Reading a minibinder against a Methanolobus DUF2240 family protein

The target is a DUF2240 family protein from Methanolobus, possibly just one domain of it: MDELMLVAATPFKRNNKKSLSIKDFEFVLSFDMKWMAPDAASKIRDKAIGAHLLKFEGAELIPAFDISKIEIPHGFKPSGSLFQERSIIEDIIAMIVASCGKNTKDTIVMINKKQEELGDLVDIEVAGLLVAREIGCNIDSIYDRVFDKVFRTGEKST

The starting design is a 66-residue minibinder: NSEKEDEEKLIKEFKEILEETKDVDEGAKKMAKAAKRYIENGKVDKKAAYSIASRFLLLFMIKLAQ

Backbone model:
């Protein structure tokens, strides 16, 4: 079971609700569960949205997966690695920000717009590489990681 | 089997775009347009189109970088 998935499901299961405000979602993770600081809860929210585990419906958050099928193990607590791991998309965003002087928010907008232009038919990391290439960033350092994700994902699948 | 045949047709269109287009971004737009047509007509599954498009775009980036 993906650790991020368990964390994202917790606020909805604890409140027995199908949707939550941003504040309520973050409050559960930070103050109710005491798992993380409020700033970290916001970053986990964004990470879960980027992983397609959460989505916005209006001003509220809803799970993009069936939370009734999620069992949170007794004594579960997110590991420190959840907050230290950088996803491939986060590294792509950081590279674009460093190379072109755009801020993180504008960069995310550009990547999402690219994905929409392609009919949401490509992985977000591929859309991120396309944006980086358009801006003139050197993608060589990250390309192999995206390649391995896309082509080597079947290491245990048929 | 018309589903297998339709997927092969989409792959063929992607290969043609790869050969005809010298710009990765232009090629990506053409591939997305073709895939959308096959998905909307019910010819190709959306999940399958995701996998094929992502793979071809990555190969496209390598091919034109050489």
């Amino acid at each position: 079971m993906d650790e991020l998935m368990l964390v994202a499901a917790t606020p909805f299961k604890r409140n027995n609700k199908k949707s939550l405000s941003i504040k309520d979602f973050e409050f559960v993770l930070s103050f109710d569960m005491k798992w993380m600081a409020p700033d970290a809860a916001s970053k986990i929210r964004d990470k879960a949205i980027g992983a397609h585990l959460l989505k916005f419906e209006g001003a509220e958050l809803i799970p993009a997966f069936d939370i009734s099928k999620i069992e949170i193990p007794h004594g579960f607590k997110p590991s420190g690695s959840l907050f230290q791991e950088r996803s491939i998309i986060e590294d792509i965003i950081a590279m674009i920000v460093a190379s072109c002087g755009k801020n993180t928010k504008d960069t995310i907008v550009m990547i999402n717009k690219k994905q929409e232009e392609l009919g949401d038919l490509v992985d977000i990391e591929v859309a991120g590489l396309l944006v980086a290439r358009e801006i003139g960033c050197n993608i060589d350092s990250i390309y192999d990681r995206v390649f391995d994700k896309v082509f080597r994902t079947g290491e245990k699948s048929t | 089997n018309s589903e297998k045949e339709d997927e092969e047709k989409l792959i063929k269109e992607f290969k043609e775009i790869l050969e005809e287009t010298k710009d990765v971004d232009e090629g990506a737009k053409k591939m997305a347009k073709a895939a959308k047509r096959y998905i909307e007509n019910g010819k190709v599954d959306k999940k399958a189109a995701y996998s094929i498009a992502s793979r071809f775009l990555l190969l496209f980036m390598i091919k034109l970088a050489q």

Every structure and outcome here comes from computational prediction of the binding interface, not from measurement.

Q: In what direction, if any, would L58A move predicted binding to the target?

A: Downward. The substitution trims a leucine in the binder's third helix to a methyl group. Neither version settles into a reliable pose, so contacts cannot explain the drop, though losing greasy surface is a plausible cause. Only improvements are carried forward, so the starting design remains the running best.

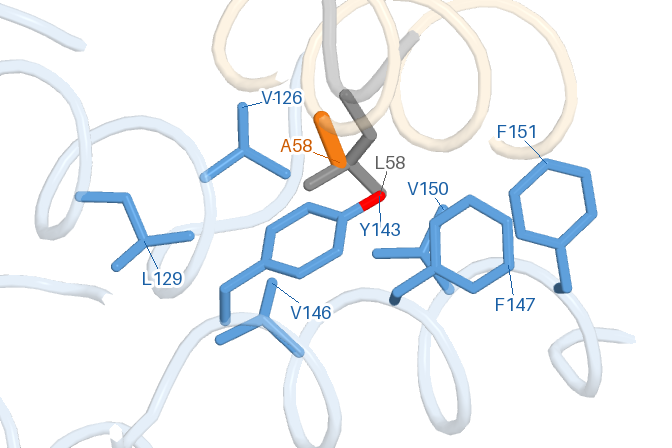
L58A near the target's V126, Y143 and F151, with the old side chain gray, the new one orange and target residues blue. These views use one predicted model apiece and draw its polar contacts as dashes; some don't hold up in repeat predictions, and the text doesn't count them.

Q: True or false: M61I strengthens predicted binding to the target.

A: False; it is essentially unchanged. A flexible methionine in the binder's third helix becomes a branched isoleucine of similar size. The binder's placement stays uncertain, so there is little to learn about either side chain's fit.

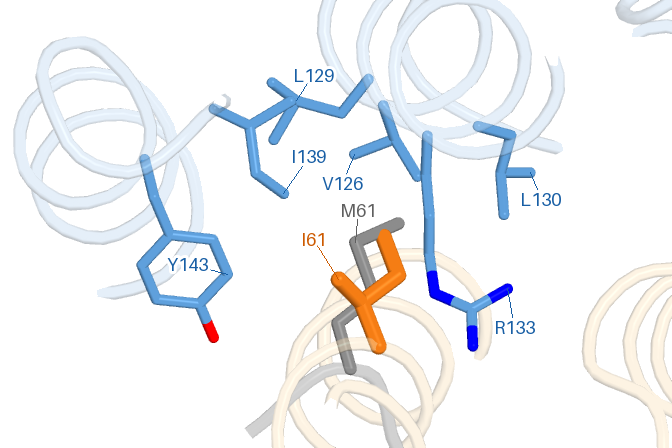
M61I beside the target's L129, L130 and R133.

Q: Which tag fits the prediction for the I62K variant: better, worse or tie?

A: Better. The binder now takes a well-defined pose, with K62 in its third helix resting against the target's Y143. Lysine can lay its hydrocarbon stem along an aromatic ring while keeping its charged tip in water, which may suit this spot better than the wholly greasy isoleucine. I62K joins the running best.

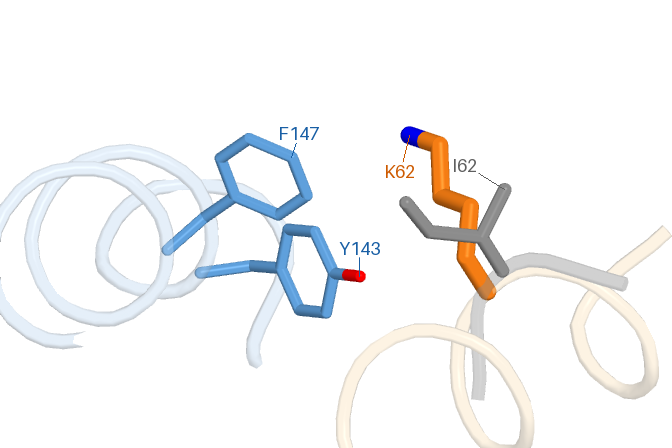
I62K with the target's Y143 and F147.

Q: Up, down or flat: how does the I39E variant affect modelled binding?

A: Flat. I39, in the binder's second helix, only grazes the target's L121, and glutamate finds no lasting partner. Elsewhere, the binder's Y50 picks up a contact with the target's V122. Position 39 seems peripheral enough to accept a charge without profiting from it.

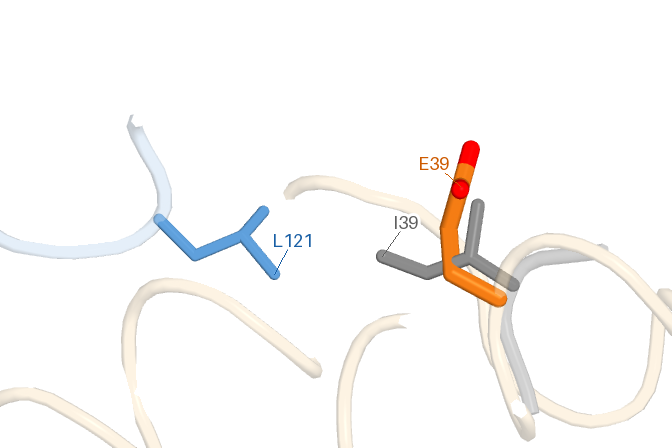
I39E near the target's L121.

Q: If the R55L variant were built, would it be expected to beat the running best at binding?

A: Probably not; they would be even. R55, in the binder's third helix, lies against the target's F151, whereas leucine meets F147 and V150. The binder's L58 also gains the target's F147, but both L58 and L59 let go of F151. One set of nonpolar contacts appears to be traded for another of similar worth.

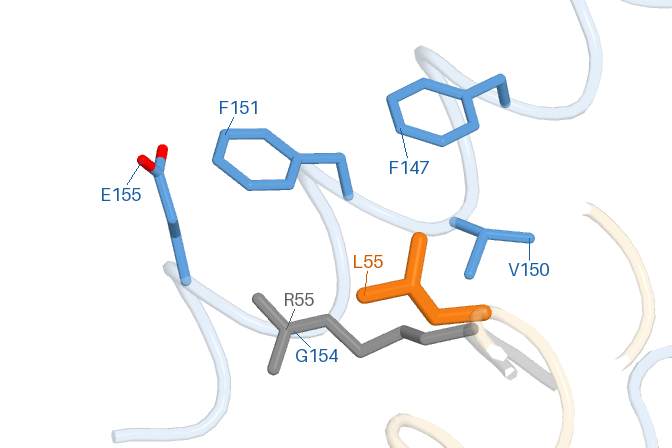
R55L among the target's F147, V150 and F151.

Q: Which way, if at all, would L58F shift predicted binding?

A: Downward. In the running best, the binder's L58 nestles among the target's V126, Y143, V146, V150 and F151, and its backbone hydrogen-bonds to Y143. With phenylalanine there, no trustworthy pose emerges. The ring is hydrophobic too, so the likely trouble is its bulk and flat shape in a pocket that leucine already fills.

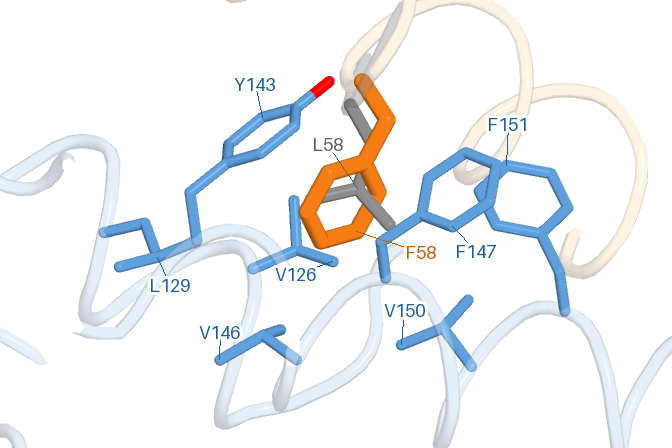
L58F amid the target's V126, Y143, V146, V150 and F151.

Q: True or false: D25Q is predicted to tighten binding.

A: True, predicted binding improves. D25, in the binder's second helix, forms a salt bridge with the target's K114 but also sits near the like-charged E134. Glutamine hydrogen-bonds to K114 and to the backbone of the target's L130, and leans on E134. The backbones of the binder's M61 and L64 also gain hydrogen bonds to the target's R133.

A neutral amide can both donate and accept hydrogen bonds, so it probably keeps the useful partner while shedding the repulsion. D25Q is carried forward.

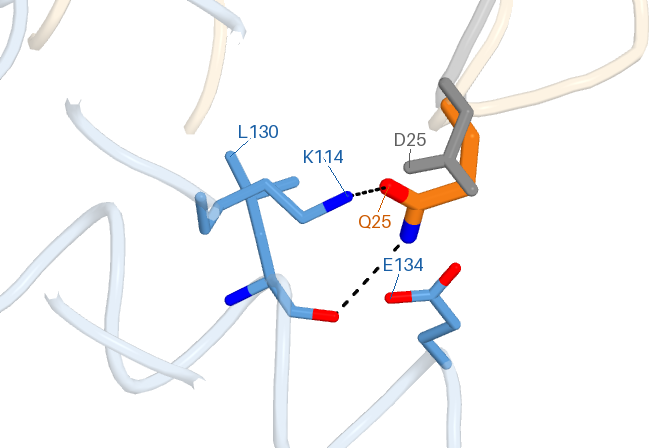
D25Q with the target's K114, L130 and E134.

Q: Is the L58P variant predicted to be better, worse or a tie?

A: Worse, by a wide margin. The model can no longer place the binder reliably. Proline cannot match leucine's reach into the target's pocket around V126 and Y143, and it lacks the backbone NH that a helix needs. It may well damage both the contact and the helix that presents it.

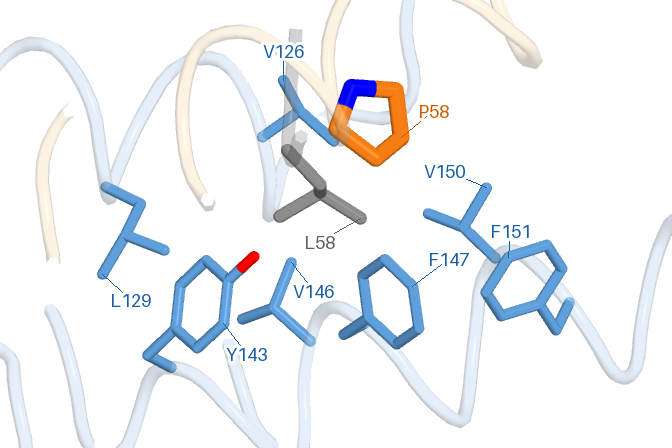
L58P with the target's V126, Y143, V146 and F151.

Q: Does the A35R/R55K variant send modelled binding up or down, or leave it flat?

A: Down. In the binder's second helix, A35 only brushes the target's L121, while arginine presses against it and hydrogen-bonds to its backbone. K55 keeps the contact that R55 has with the target's F151, and the binder's S54 gains one with V150. These added contacts do not explain the decline, and neither substitution can be blamed alone.

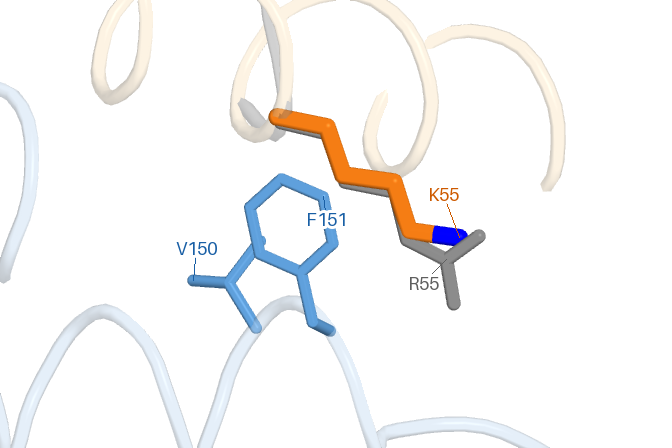
R55K near the target's V150 and F151, with the old binder laid onto the new pose.

Q: Assuming the M61F variant were made, should we expect it to outbind the running best?

A: Probably not; it would fall short. The binder's M61 touches the target's L129, L130 and R133. Phenylalanine keeps these and adds I139 and Y143, but the backbone hydrogen bond from position 61 to R133 disappears.

The binder's V24 and A28 gain the target's L130, and L58 gains F147. Meanwhile, V24 and L64 lose their hold on the target's R133, and K62 comes off Y143. The large ring seems to buy its contacts by shifting the binder away from better ones.

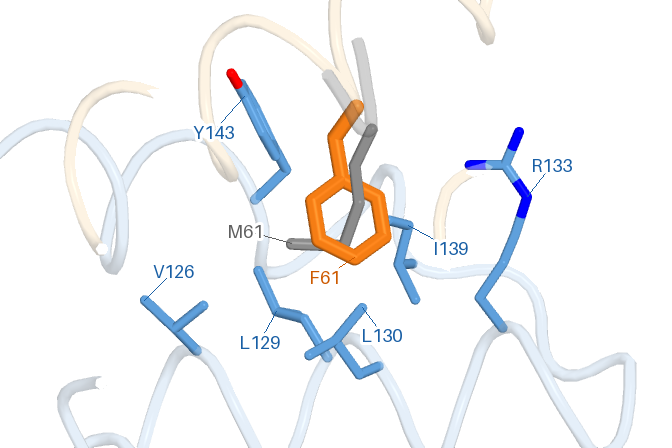
M61F with the target's L129, L130, R133, I139 and Y143.

Q: In what direction, if any, would S54W move computed binding?

A: Sharply downward. S54, in the binder's third helix, hydrogen-bonds to the backbone of the target's D123, in a loop. With tryptophan, the pose becomes uncertain. A serine that reaches the target's backbone implies a close approach, with probably no room for a double ring.

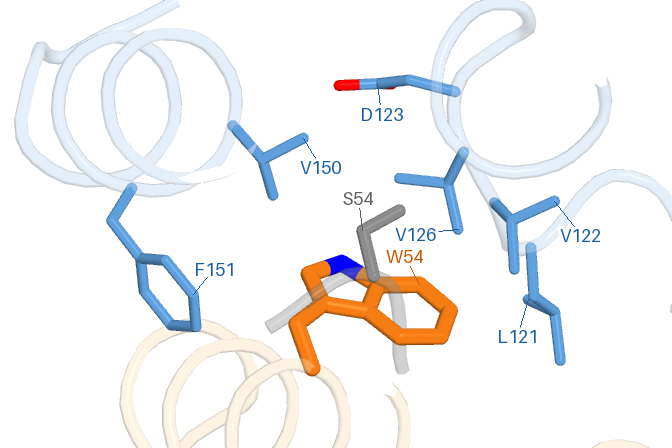
S54W beside the target's V122, D123, V126 and V150.

Q: True or false: A28Y strengthens modelled binding.

A: False; it gets much weaker in the model. A28, in the binder's second helix, sits against the target's L118, and the tyrosine variant has no dependable pose. Where a methyl group already touches the target, a larger side chain is likely to hold the helices apart.

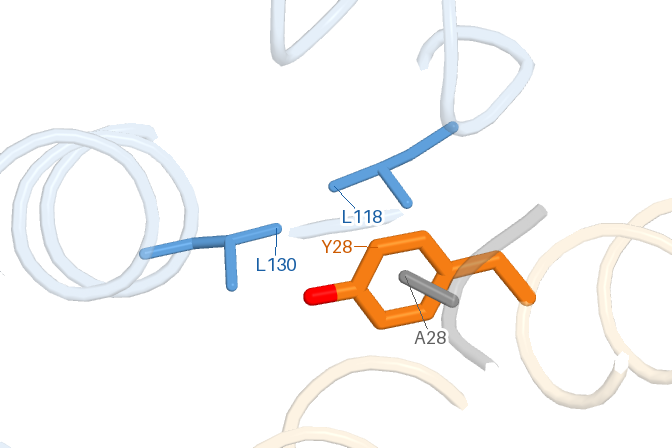
A28Y facing the target's L118 and L130.

Q: Better, worse or tie: what is the prediction for the A32L variant?

A: Worse. One helical turn along from position 28, the binder's A32 also rests on the target's L118. Leucine keeps that contact and adds L121, but the binder's A28 loses L118, V24 loses R133, and Q25 loses its bond to the L130 backbone. The extra bulk appears to lever the start of the helix off the target.

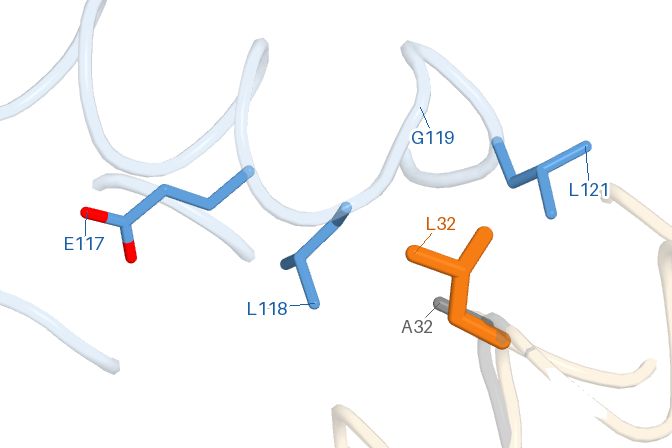
A32L with the target's L118 and L121.

Q: Up, down or flat: what does the A28V variant do to predicted binding?

A: Far down. Valine adds just two methyl groups to the binder's alanine, yet the well-defined pose against the target's L118 is lost. This suggests a very tight space. Valine also branches next to the backbone, which suits a helix less well.

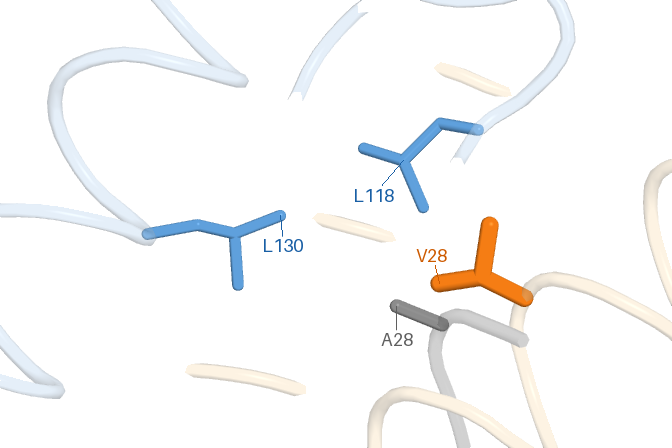
A28V next to the target's L118 and L130.

Q: Were the K29D variant built, would it be expected to bind better than the running best?

A: Probably not; it would trail. Either residue at this second-helix position only skims the target's L118, so direct contacts say little. Farther off, the binder's Q25 loses its hydrogen bond to the target's L130 backbone, and M61 loses its backbone bond to R133. The charge reversal, or aspartate's poor fit in helices, may act indirectly.

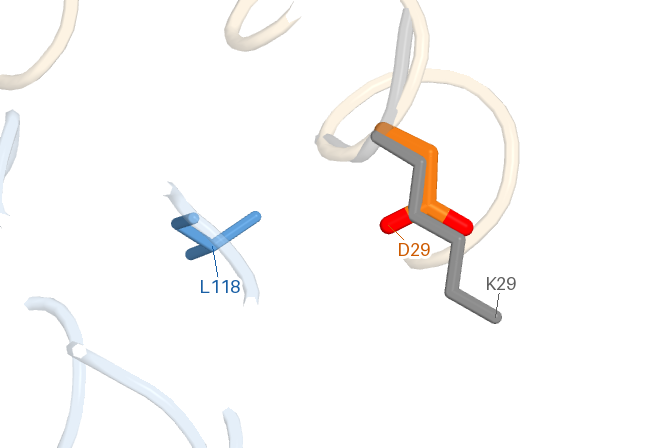
K29D near the target's L118.

Q: Which way, if at all, would Y50T move predicted binding?

A: Strongly upward. Y50, in the binder's third helix, lies across the target's loop residues D120 and L121 and hydrogen-bonds to the D120 backbone. Threonine gives up D120 and sits against L121 and V122, while the binder's S54 gains packing with the target's D123. The smaller side chain probably lets the helix settle against the loop, which seems worth more than the lost hydrogen bond. Y50T enters the running best.

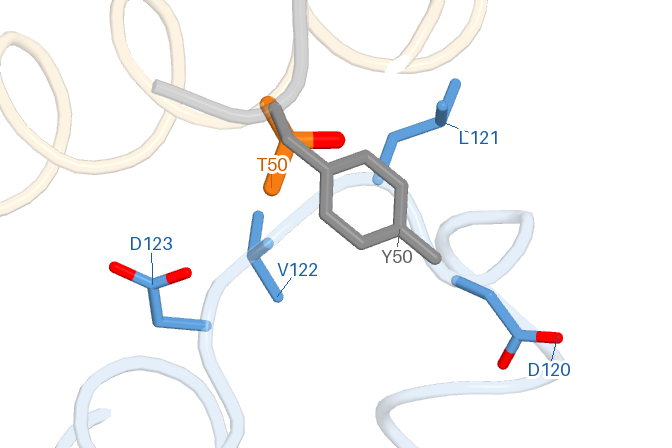
Y50T along the target's D120, L121, V122 and D123.

Q: True or false: L57V/F60L strengthens computed binding.

A: True, it improves in the model. Both substitutions shrink side chains in the binder's third helix. L57 touches the target's V122 and V126, whereas valine touches V126 and L130. Position 60 has no consistent contact with the target before or after, and the binder's M61 loses both its packing and its backbone bond with the target's R133.

Less bulk may let the helices seat more comfortably, but the contacts give no clear explanation, and neither substitution is tested alone. Both are carried forward.

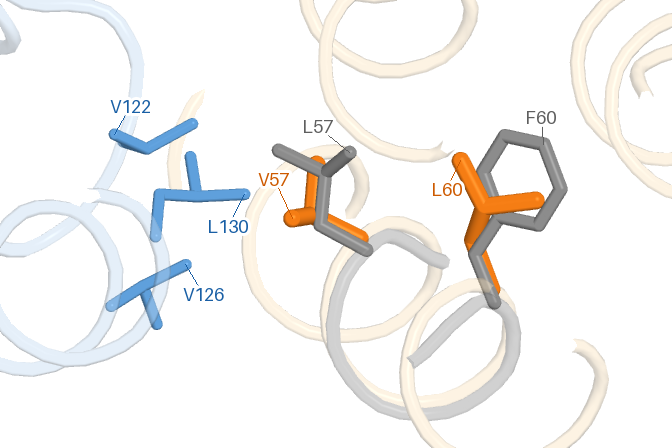
L57V/F60L with the target's V122, V126 and L130.

Q: Would you tag the A28L variant's predicted binding as better, worse or a tie?

A: Much worse. The binder's A28 now touches the target's L118 and L130, and leucine reaches the same pair. But Q25 loses its hydrogen bonds to the target's K114 and L130 backbone, and V24 loses R133, although M61 regains packing there. As with tyrosine and valine, the likely problem is size: leucine seems to push its neighbors out of reach.

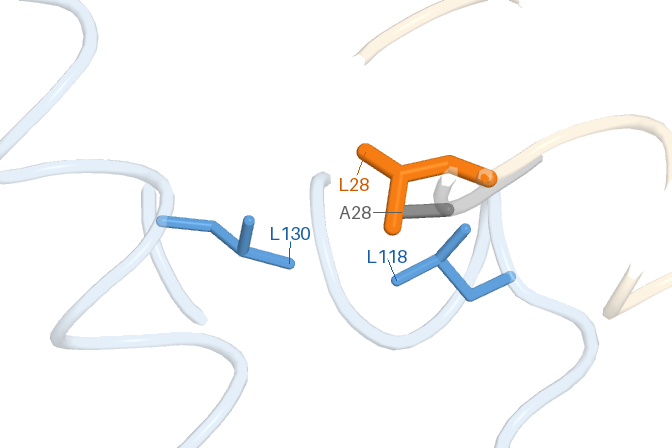
A28L against the target's L118 and L130.

Q: Up, down or flat: how does the V24W/L58R variant affect predicted binding?

A: Steeply down. The binder's V24, in the second helix, normally rests on the target's R133, and L58 fills the pocket lined by V126, Y143, V146, V150 and F151. The variant yields no credible pose. A charge in that greasy pocket is a reasonable suspect, given how other replacements for L58 fare, but the bulky tryptophan could also contribute.

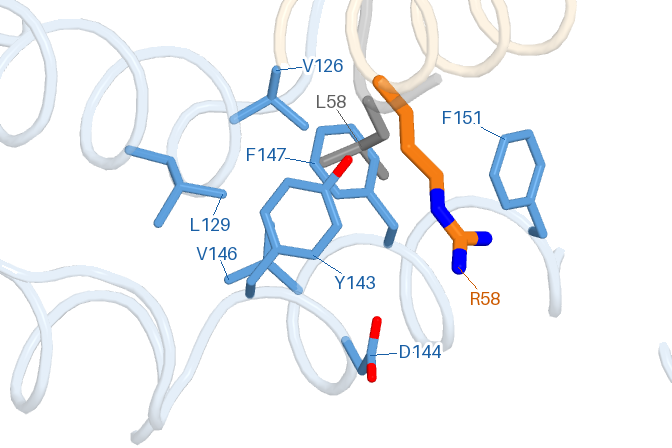
L58R among the target's V126, Y143, V146 and F151.

The overall best design carries D25Q/Y50T/L57V/F60L/I62K. It has a confidently modelled interface and is predicted to bind far better than the start: NSEKEDEEKLIKEFKEILEETKDVQEGAKKMAKAAKRYIENGKVDKKAATSIASRFVLLLMKKLAQ

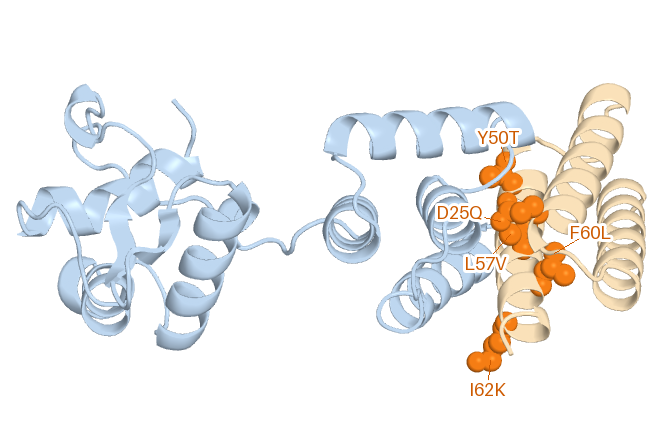
The whole final complex, with the target pale blue, the binder pale orange and the side chains that differ from the start as orange spheres.

For this target, the predictions favor two binder helices lying close against a largely hydrophobic surface. The anchor is leucine at binder position 58, in the target's pocket of V126, Y143, V146, V150 and F151. Smaller, aromatic and helix-breaking replacements all do worse. Around it, the binder's V57 and M61 cover the target's V126, L129 and L130, while R55 and L59 meet F151, with leucine serving about as well at 55.

Where the surfaces come closest, the predictions favor small side chains: alanine at binder positions 28 and 32 against the target's L118, threonine at 50 against L121 and V122, and serine at 54 to bond with the D123 backbone. Polar residues suit the edges, with a neutral glutamine at binder position 25 between the target's K114 and E134, and lysine at 62 along Y143.

They weigh against added bulk at binder positions 28, 32 and 54, an aromatic ring at 50 or 61, and aspartate at 25 or 29. Above all, they favor a close overall fit, because a side chain that touches more of the target often costs its neighbors their own contacts.